Mutating a minibinder against a DUF4286 family protein

The surface that the binder covers on its target, a DUF4286 family protein from Emticicia, is assembled from strands, helices and the loops between them. Like many protein surfaces, it mixes aromatic, aliphatic and charged side chains. The binder is a helical minibinder of 66 residues.

The target sequence is: MKKLALLLLIGFMAYQPSYAQKDAYVIMDIVKVKNGLWNEALYFFENNWKLYREDAIKQGIISSYKLLVNKADSVSNNIVLITEYPDSLSYRKSEENFRPILKKFRPNGPAYLNEKKRNDFMEIVVFNSYRVWTDDKEKRK

The starting binder sequence is: DPYEKAIKIVSRFSDGIDSRELAREFKEEVGSVEALRYVLRRFALIGIFPVDEEDELEDLLDEYSQ

Predicted starting complex, target first:
């Protein structure tokens, strides 16, 4: 019993060190809200973007997500969409892995709050990607 | 900057991508096929496109990358 538990722990630890040393890969999409249409923009991301990521977490496709808002002024980037992948390989497969999720939840396209469409309430500013250099997850070891 | 051009082109489509319209604009603006493909994939991951148009767009982009 104790020798089997030790062997499983050693094997588990050996597997985890290689996995834990791979840098997480972060996608950050920056969006401006147009025409003051915050309700429409937030509805869109909460009922589409967030929906997909909740399912992607359950499948282990992504590690986490965050939706950040800044309503302070018209010159700021108003919405930041953050998705964390376990590594860059997981991100490179993201289109393949998300395709069945999109088809499951939104086979006929995204849900909208009202008659306003994407171009009415949002403008994509930039798509950014990052490798995590450090965070508090390192302390768990 | 081909990535900015690609964002501009794709952003003109409100509900989805009309592949013939996209092909026309791509030919006229001559940009990086890699940048356009990247931006289309990122827009899809945000949840903007209907899924069923993706295969047609990929075939079209492959044609232009030759």
């Amino acid at each position: 019993m104790k020798k089997l538990a030790l062997l499983l722990l050693i094997g588990f630890m050996a597997y985890q060190p290689s996995y834990a040393q791979k840098d997480a890969y972060v996608i950050m999409d920056i969006v401006k809200v147009k025409n003051g249409l915050w309700n429409e923009a937030l509805y869109f991301f909460e009922n589409n973007w967030k929906l997909y990521r909740e399912d992607a977490i359950k499948q282990g496709i992504i590690s986490s997500y965050k939706l950040l808002v800044n309503k302070a002024d018209s010159v700021s980037n108003n919405i930041v969409l953050i998705t964390e992948y376990p590594d860059s390989l997981s991100y490179r497969k993201s289109e393949e892995n998300f395709r069945p999720i999109l088809k499951k939840f939104r086979p006929n396209g995204p849900a909208y709050l009202n008659e306003k469409k994407r171009n009415d309430f949002m403008e994509i500013v930039v798509f950014n990607s990052y490798r995590v250099w450090t965070d508090d997850k390192e302390k768990r070891k | 900057d081909p990535y900015e051009k690609a964002i501009k082109i794709v952003s003109r489509f409100s509900d989805g991508i009309d592949s013939r319209e996209l092909a026309r604009e791509f030919k006229e603006e001559v940009g990086s096929v890699e940048a356009l493909r990247y931006v289309l994939r990122r827009f899809a991951l945000i949840g903007i496109f209907p899924v069923d148009e993706e295969d047609e767009l990929e075939d079209l982009l492959d044609e232009y990358s030759q």

All structures and binding effects here are model predictions, and experiments might show something different. Each variant is made from the baseline, meaning the best design so far, and replaces it only if predicted binding improves. Mutations always refer to the binder.

Variant 1, p.Ser11Asn/p.Val51Leu: predicted binding improves over the starting design. The start cannot be placed on the target with any confidence, whereas this variant settles into a defined position. In binder helix 1, Asn11 lies against target Glu123 and Ile124 and hydrogen bonds to the backbone of the latter. In helix 4, Leu51 rests on target Arg99 and Leu102. An amide suits exposed strand backbone, and leucine reaches farther than valine, so either mutation could be responsible. Both enter the baseline.

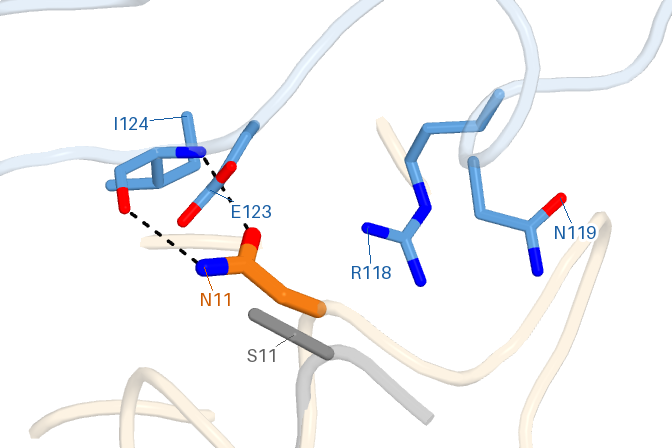
The p.Ser11Asn site, with the old side chain in gray, the new one in orange, and target Arg118, Asn119, Glu123 and Ile124 in blue. In every panel, a dashed line is a polar contact in that particular model; the text counts only contacts that most of the models share.

The p.Asn11Glu/p.Val39Phe variant is built from this new baseline, and it is predicted to be a far weaker binder. Its position on the target is uncertain, so there are no new contacts to inspect. Binder Glu11 gives up the amide that bonds to the backbone of target Ile124 and would bring a negative charge beside target Glu123. In helix 3, binder Val39 only grazes target Phe127, and a phenylalanine there may be too bulky. Neither explanation is tested separately, and both mutations are dropped.

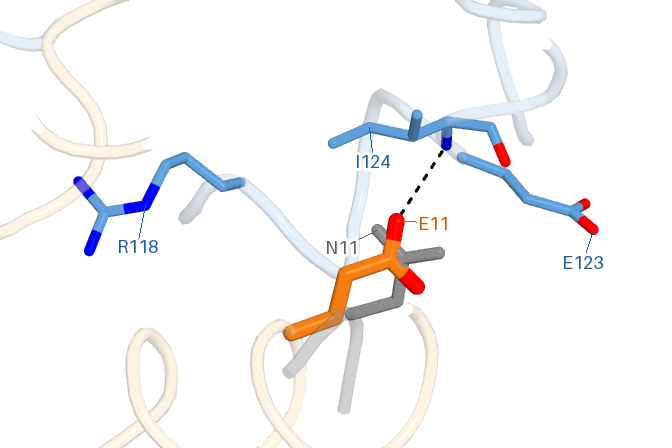
The p.Asn11Glu site with target Arg118, Glu123 and Ile124.

Should p.Phe13Trp/p.Arg42Leu be adopted, the target is expected to be held more weakly. Binder loop residue 13 keeps its backbone hydrogen bond to target Arg118 with either ring. In helix 3, Arg42 forms a salt bridge with target Asp29 and leans on target Ile27 and Phe127, but leucine retains only the Phe127 contact. Binder Ile7, Arg12 and Ser14 also lose contacts. The missing charge pair is a plausible cause, though the tryptophan may contribute. The baseline stays.

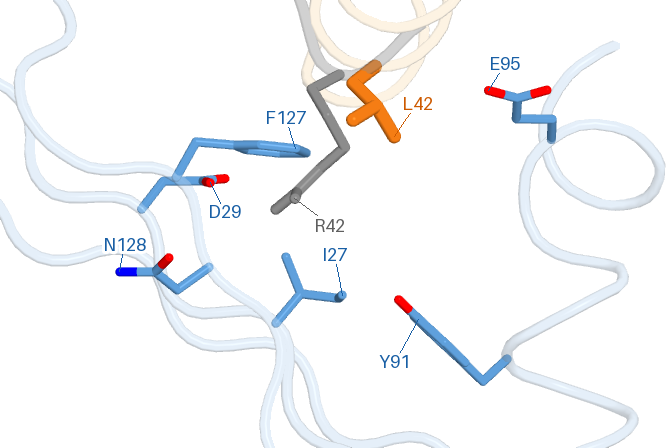
The p.Arg42Leu site with target Ile27, Asp29, Tyr91, Glu95, Phe127 and Asn128.

Computed affinity following p.Ile7Val/p.Arg41Glu turns out lower. In helix 1, Ile7 spans target Ile124 and Phe127, while the shorter valine reaches only Phe127. In helix 3, the salt bridge from Arg41 to target Glu95 gives way to a pair of neighboring negative charges. Binder Ser14 also parts from target Lys117. Repulsion and reduced packing probably outweigh the relief of binder Glu54 no longer sitting close to target Glu95. Neither mutation is kept.

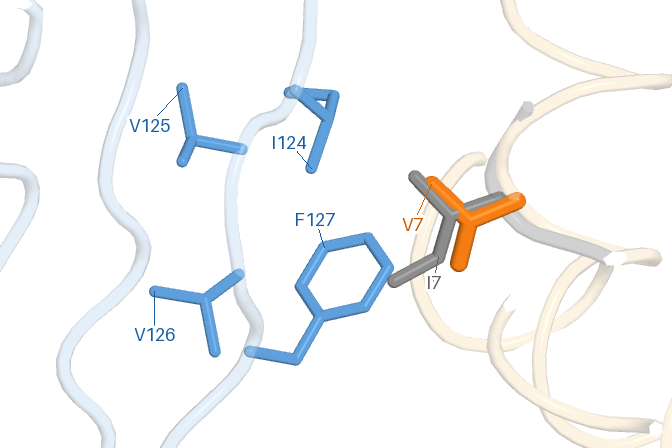
The p.Ile7Val site with target Ile124, Val125, Val126 and Phe127.

Variant 5, p.Gly16Asp/p.Arg41Lys: modelled binding improves over the baseline. Binder loop residue 16 has no lasting contact with the target in either form. Lys41 gives up the arginine's salt bridge and merely brushes target Arg92, Ser94 and Glu95, so the local contacts do not explain the gain. Elsewhere, binder Ser14 gains a backbone hydrogen bond to target Arg118 and binder Leu51 reaches target Glu95, while binder Asp15 leaves target Lys117. Replacing a flexible glycine may help the loop settle. Both mutations are carried forward.

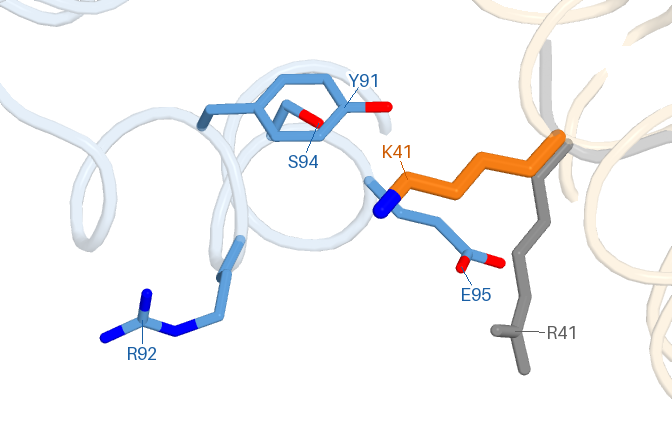
The p.Arg41Lys site with target Tyr91, Arg92, Ser94 and Glu95.

Built from that baseline, the p.Asp15Gly variant is the weaker binder in the prediction. In the binder loop, Asp15 rests against target Tyr112, hydrogen bonds to it, and forms a salt bridge with target Arg118. Glycine has no side chain to do this work and keeps only a faint contact with Arg118. The backbone bond from binder Ser14 disappears too, and a new salt bridge between binder Glu54 and target Arg99 apparently fails to compensate. This single mutation ties the loss to position 15, and the aspartate stays.

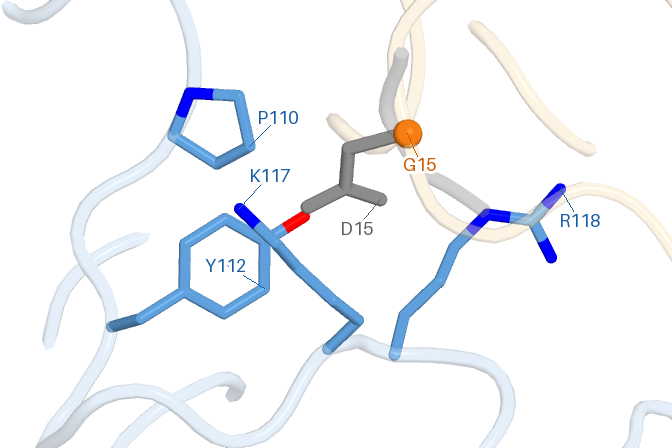
The p.Asp15Gly site with target Pro110, Tyr112, Lys117 and Arg118.

If p.Asp15Met/p.Arg42Lys is adopted, the predicted hold on the target loosens. Binder Met15 finds no stable partner to replace target Tyr112 and Arg118. Binder Lys42 preserves the salt bridge to target Asp29 and the contact with target Phe127, although it no longer touches target Ile27. Contacts also shift around binder Ser14, Ile48, Leu51 and Asp52. Given the glycine result, losing Asp15 is the likelier cause, but the lysine is not cleared. The baseline is retained.

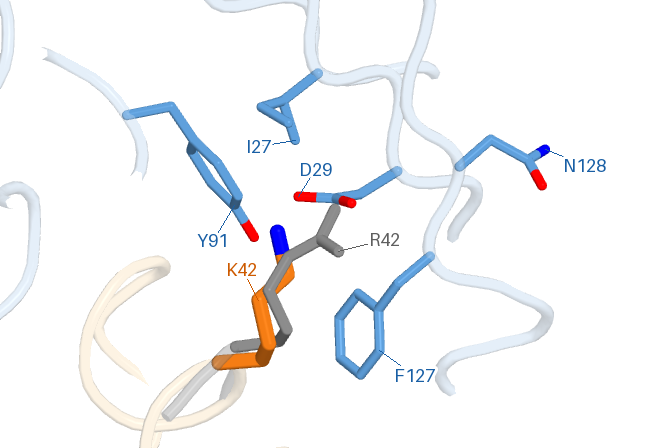
The p.Arg42Lys site with target Ile27, Asp29, Tyr91, Phe127 and Asn128.

Predicted affinity following p.Ser65Val turns out about the same. This position lies in helix 4, near the end of the binder, and neither serine nor valine engages the target. Added hydrophobic surface presumably offers little when there is nothing to bury it against, and the serine remains.

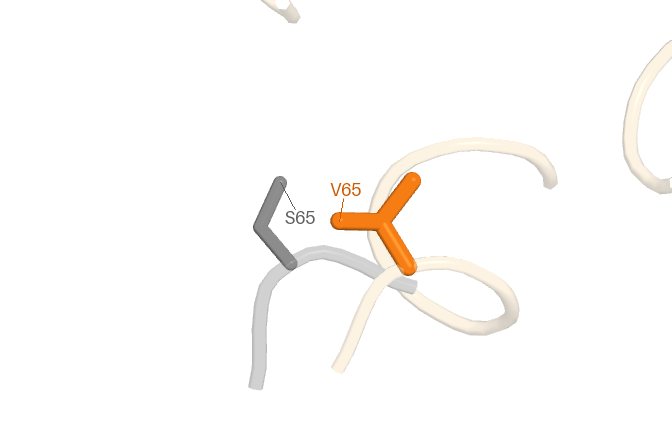
The p.Ser65Val site, with no target residue near enough to be drawn.

Variant 9, p.Ile48Ala/p.Phe49Leu: computed binding improves over the baseline. Both positions lie in the binder loop between helices 3 and 4. Ile48 sits against target Phe44, Arg118 and Met122, and alanine trades this packing for a backbone hydrogen bond to Arg118. Binder Phe49 only skims target Leu102 and Arg118, and leucine makes no lasting contact. Nearby, binder Leu51 shifts from target Glu95 to Lys103, and binder Glu54 pairs with target Arg99 as binder Asp52 loses its bridge to target Lys103. Smaller side chains may let the loop seat differently, and both join the baseline.

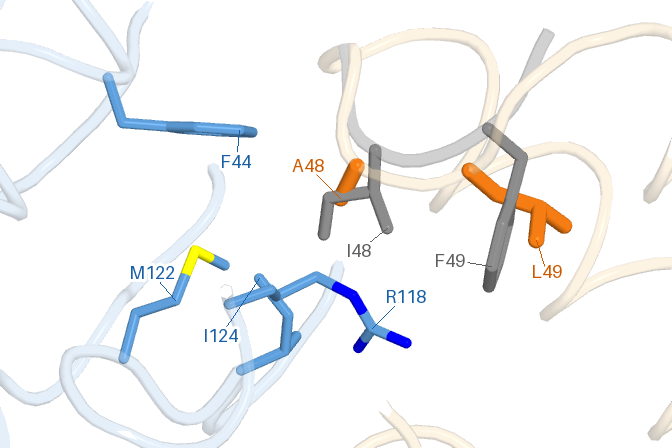
The p.Ile48Ala/p.Phe49Leu sites with target Phe44, Arg118, Met122 and Ile124.

The p.Glu54Tyr variant, made from the updated baseline, is predicted to be the stronger binder. In helix 4, Glu54 has mixed surroundings, attracted to target Arg99 but close to the like charge of target Glu95. Tyrosine gives up the salt bridge, lies against Glu95 and hydrogen bonds to it. Replacing repulsion with a favorable contact probably explains the gain, which shows why a salt bridge should be judged together with its neighbors. Tyr54 is kept.

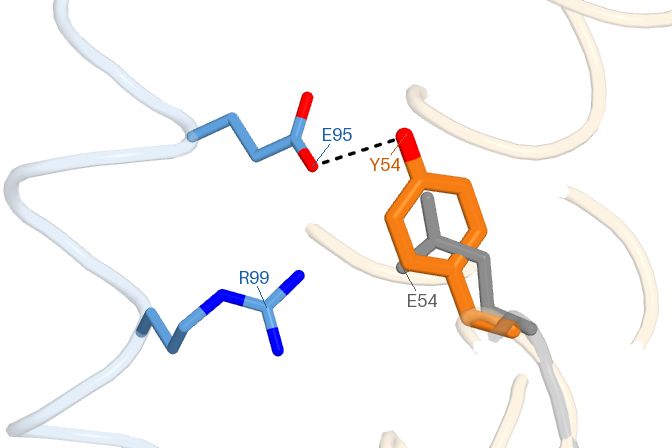
The p.Glu54Tyr site with target Glu95 and Arg99.

Should p.Ile7Arg be adopted, the target is expected to be held about as tightly as before. Binder Arg7 maintains the isoleucine's contacts with target Ile124 and Phe127, adds target Val125, and hydrogen bonds to the backbone of Ile124 and Val125. The cost of immobilizing a long, charged side chain and stripping away its water may cancel these additions. Ile7 stays in the baseline.

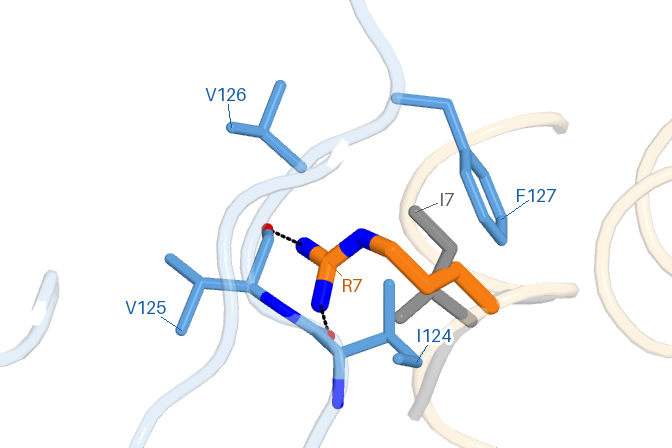
The p.Ile7Arg site with target Ile124, Val125, Val126 and Phe127.

Modelled affinity following p.Val10Met/p.Ala44Leu turns out higher. In helix 1, Val10 hardly reaches target Arg118, whereas Met10 bonds to it through the backbone. In helix 3, Leu44 turns the alanine's glancing contact with target Leu102 into hydrophobic packing. Along the same helix, binder Tyr38, Lys41 and Ile46 gain contacts with target Phe127, Tyr91 and Leu81, respectively. In exchange, binder Ser14 and Tyr54 lose their hydrogen bonds, and binder Leu51 leaves target Leu102. Helix 3 seems better seated, though the credit cannot be divided. Both mutations are carried forward.

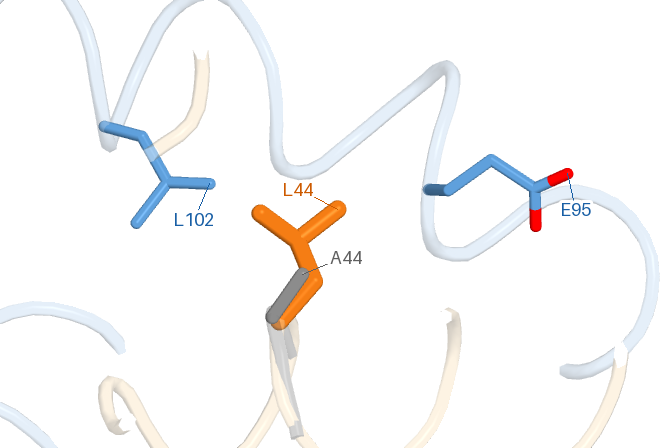
The p.Ala44Leu site with target Glu95 and Leu102.

Variant 13, p.Asp15Tyr/p.Ile46Lys: predicted binding deteriorates versus the baseline. Binder Tyr15 loses the aspartate's hold on target Tyr112 and finds no substitute. In helix 3, Ile46 nestles among target Trp49, Leu81 and Ile124. Lysine keeps Ile124 but leaves the others and forms a salt bridge with target Asp29. Binder Arg42 adds hydrogen bonds to the target backbone, yet the new polar contacts seem unable to repay the loss of Asp15 and of hydrophobic packing. The variant is set aside.

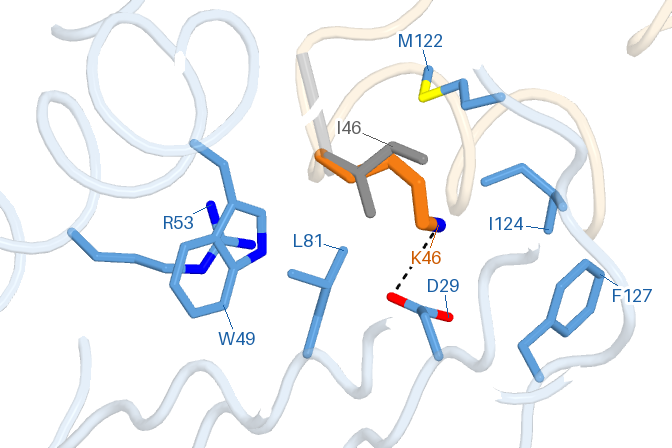
The p.Ile46Lys site with target Asp29, Trp49, Arg53, Leu81, Met122, Ile124 and Phe127.

The p.Lys41Leu/p.Leu51Ile variant comes from the same baseline and is computed to bind about equally well. Binder Leu41 still touches target Glu95 but loses the lysine's packing and hydrogen bond with target Tyr91. Binder Ile51 keeps target Arg99 and Lys103 and adds Leu102, while binder Tyr54 regains its hydrogen bond to target Glu95. The mutations may offset each other, or each may matter little. Neither is retained.

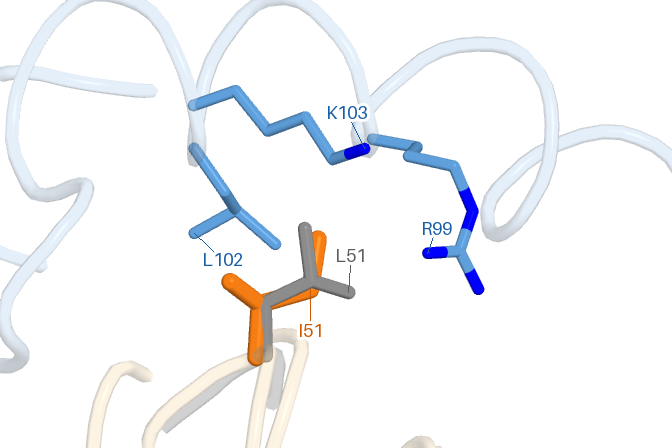
The p.Leu51Ile site with target Arg99, Leu102 and Lys103.

With p.Leu45Thr in place, the target is predicted to be held about as tightly. This helix 3 position keeps its backbone hydrogen bond to target Arg53 and its contact with target Ser94, but threonine falls short of target Phe98. Binder Lys41 loses its bond to target Tyr91, and binder Ile46 leaves target Leu81. The contacts do not explain why these losses cost so little, though the preserved backbone bond may matter more. Leu45 stays.

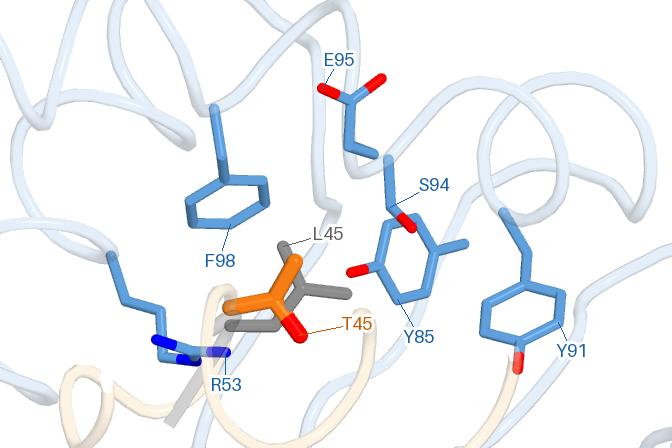
The p.Leu45Thr site with target Arg53, Tyr85, Tyr91, Ser94, Glu95 and Phe98.

Expected affinity after p.Phe43Tyr/p.Leu45Gln comes out lower. In helix 3, Phe43 lies against target Arg118, Ile124 and Phe127, and tyrosine loses the Arg118 contact. Binder Gln45 keeps the backbone bond to target Arg53 but exchanges packing against target Ser94 and Phe98 for a hydrogen bond to Ser94. Binder Lys41 again loses its bond to target Tyr91. Since threonine is tolerated at position 45, polarity there is not a sufficient explanation. The longer glutamine or the tyrosine hydroxyl may fit poorly, and both are dropped.

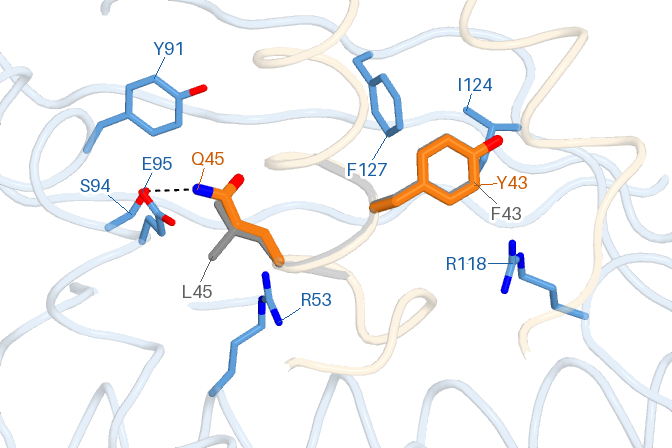
The p.Phe43Tyr/p.Leu45Gln sites with target Arg53, Tyr91, Ser94, Glu95, Arg118, Ile124 and Phe127.

Variant 17, p.Arg12Lys/p.Ser65Val: modelled binding holds roughly steady versus the baseline. Residue 12, in helix 1, hydrogen bonds to target Asn119 through its backbone, which lysine supplies as readily as arginine. Binder Val65 once more stays clear of the target. With the interface essentially unaltered, the baseline stands.

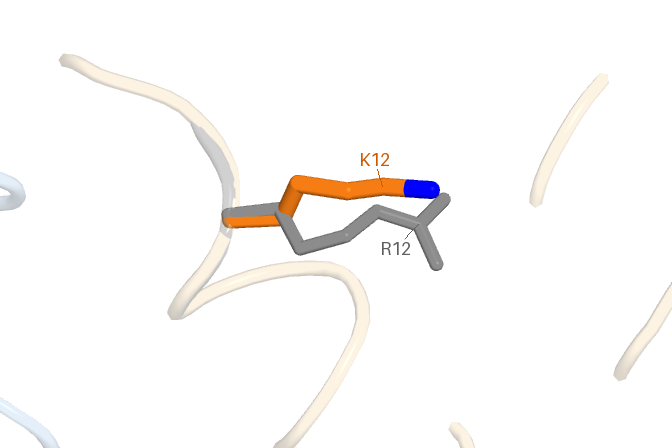
The p.Arg12Lys site, with no target residue close enough to appear.

The p.Ala48Leu/p.Asp55Asn variant is built from the baseline and is predicted to be neither clearly stronger nor weaker. Binder Leu48 keeps the backbone bond to target Arg118 while packing against that residue and target Phe44, Met122 and Ile124. In helix 4, Asn55 reduces the aspartate's salt bridge with target Arg99 to a hydrogen bond. Binder Ile46 also shifts from target Leu81 and Ile124 toward Asp29 and Phe45. Added packing may be balanced by this displacement and the lost charge, and neither mutation is kept.

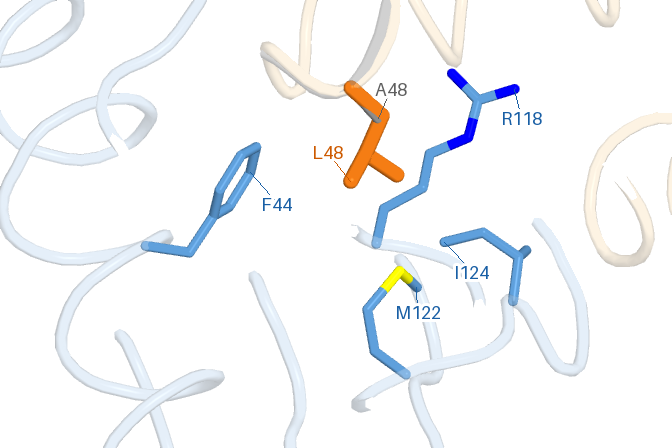
The p.Ala48Leu site with target Phe44, Arg118, Met122 and Ile124.

Should p.Lys41Tyr/p.Gly47Trp be adopted, the target is expected to be held far more weakly. Binder Tyr41 still lies against target Tyr91 and Glu95, with a hydrogen bond to target Ser94 in place of the one to Tyr91. In the binder loop, Gly47 lightly touches target Phe44, Tyr52 and Pro110, whereas tryptophan presses against target Arg118, Met122 and Ile124. Binder Met10 and Phe13 lose their backbone bonds to that arginine, and binder Ile7 leaves target Ile124. The large ring plausibly pries helix 1 and its loop away, although it is not tested alone. Both mutations are discarded.

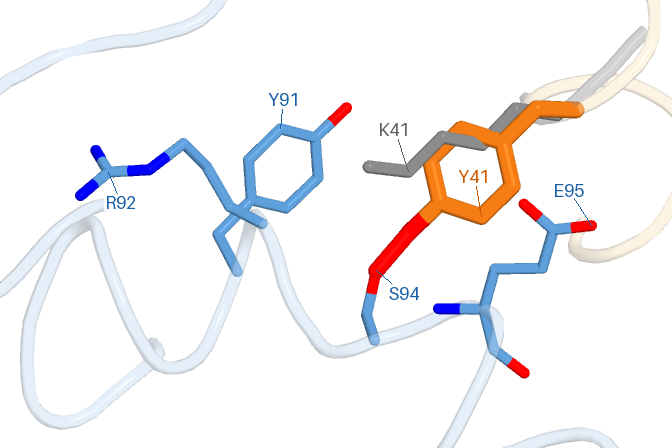
The p.Lys41Tyr site with target Tyr91, Arg92, Ser94 and Glu95.

The best design overall is the baseline established by variant 12, which carries p.Val10Met/p.Ser11Asn/p.Gly16Asp/p.Arg41Lys/p.Ala44Leu/p.Ile48Ala/p.Phe49Leu/p.Val51Leu/p.Glu54Tyr. It is predicted to bind far better than the start, and its interface is modelled with confidence.

Its sequence is: DPYEKAIKIMNRFSDDIDSRELAREFKEEVGSVEALRYVLKRFLLIGALPLDEYDELEDLLDEYSQ

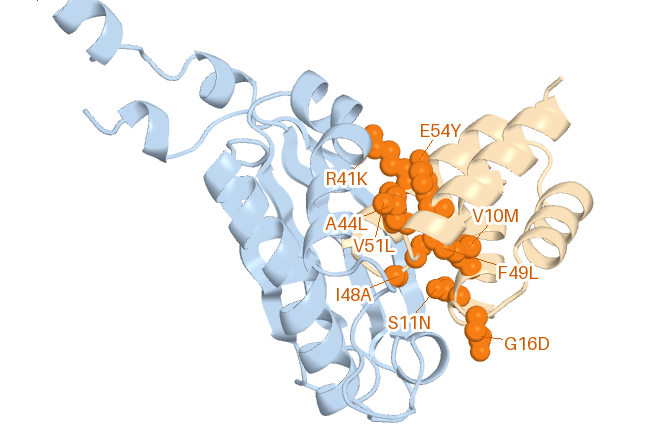
The whole final complex, with the target in pale blue, the binder in pale orange, and side chains that differ from the start as orange spheres.

Against this target, the predictions favor a binder that combines hydrophobic packing from helix 3 with polar contacts from helix 1 and the loops. Binder Phe43, Leu44 and Ile46 supply nonpolar side chains for target Trp49, Leu81, Leu102, Ile124 and Phe127, supported by an aliphatic residue at binder position 51. The favored polar groups are an amide at binder position 11 for the backbone of target Ile124, an aspartate at 15 for target Tyr112, a positive charge at 42 for target Asp29, and a tyrosine at 54 beside target Glu95. Of these preferences, only those at 15 and 54 rest on single mutations.

Target Arg118 bonds to the backbone of binder residues 10, 13 and 48, and keeping binder position 47 small probably protects that arrangement. Binder positions 7, 12, 45 and 65 tolerate at least one alternative. The predictions argue against removing binder Asp15 and, less directly, against acids beside target Glu95 or Glu123, a charge at binder position 46, and bulk that gains local contacts at the expense of backbone hydrogen bonds.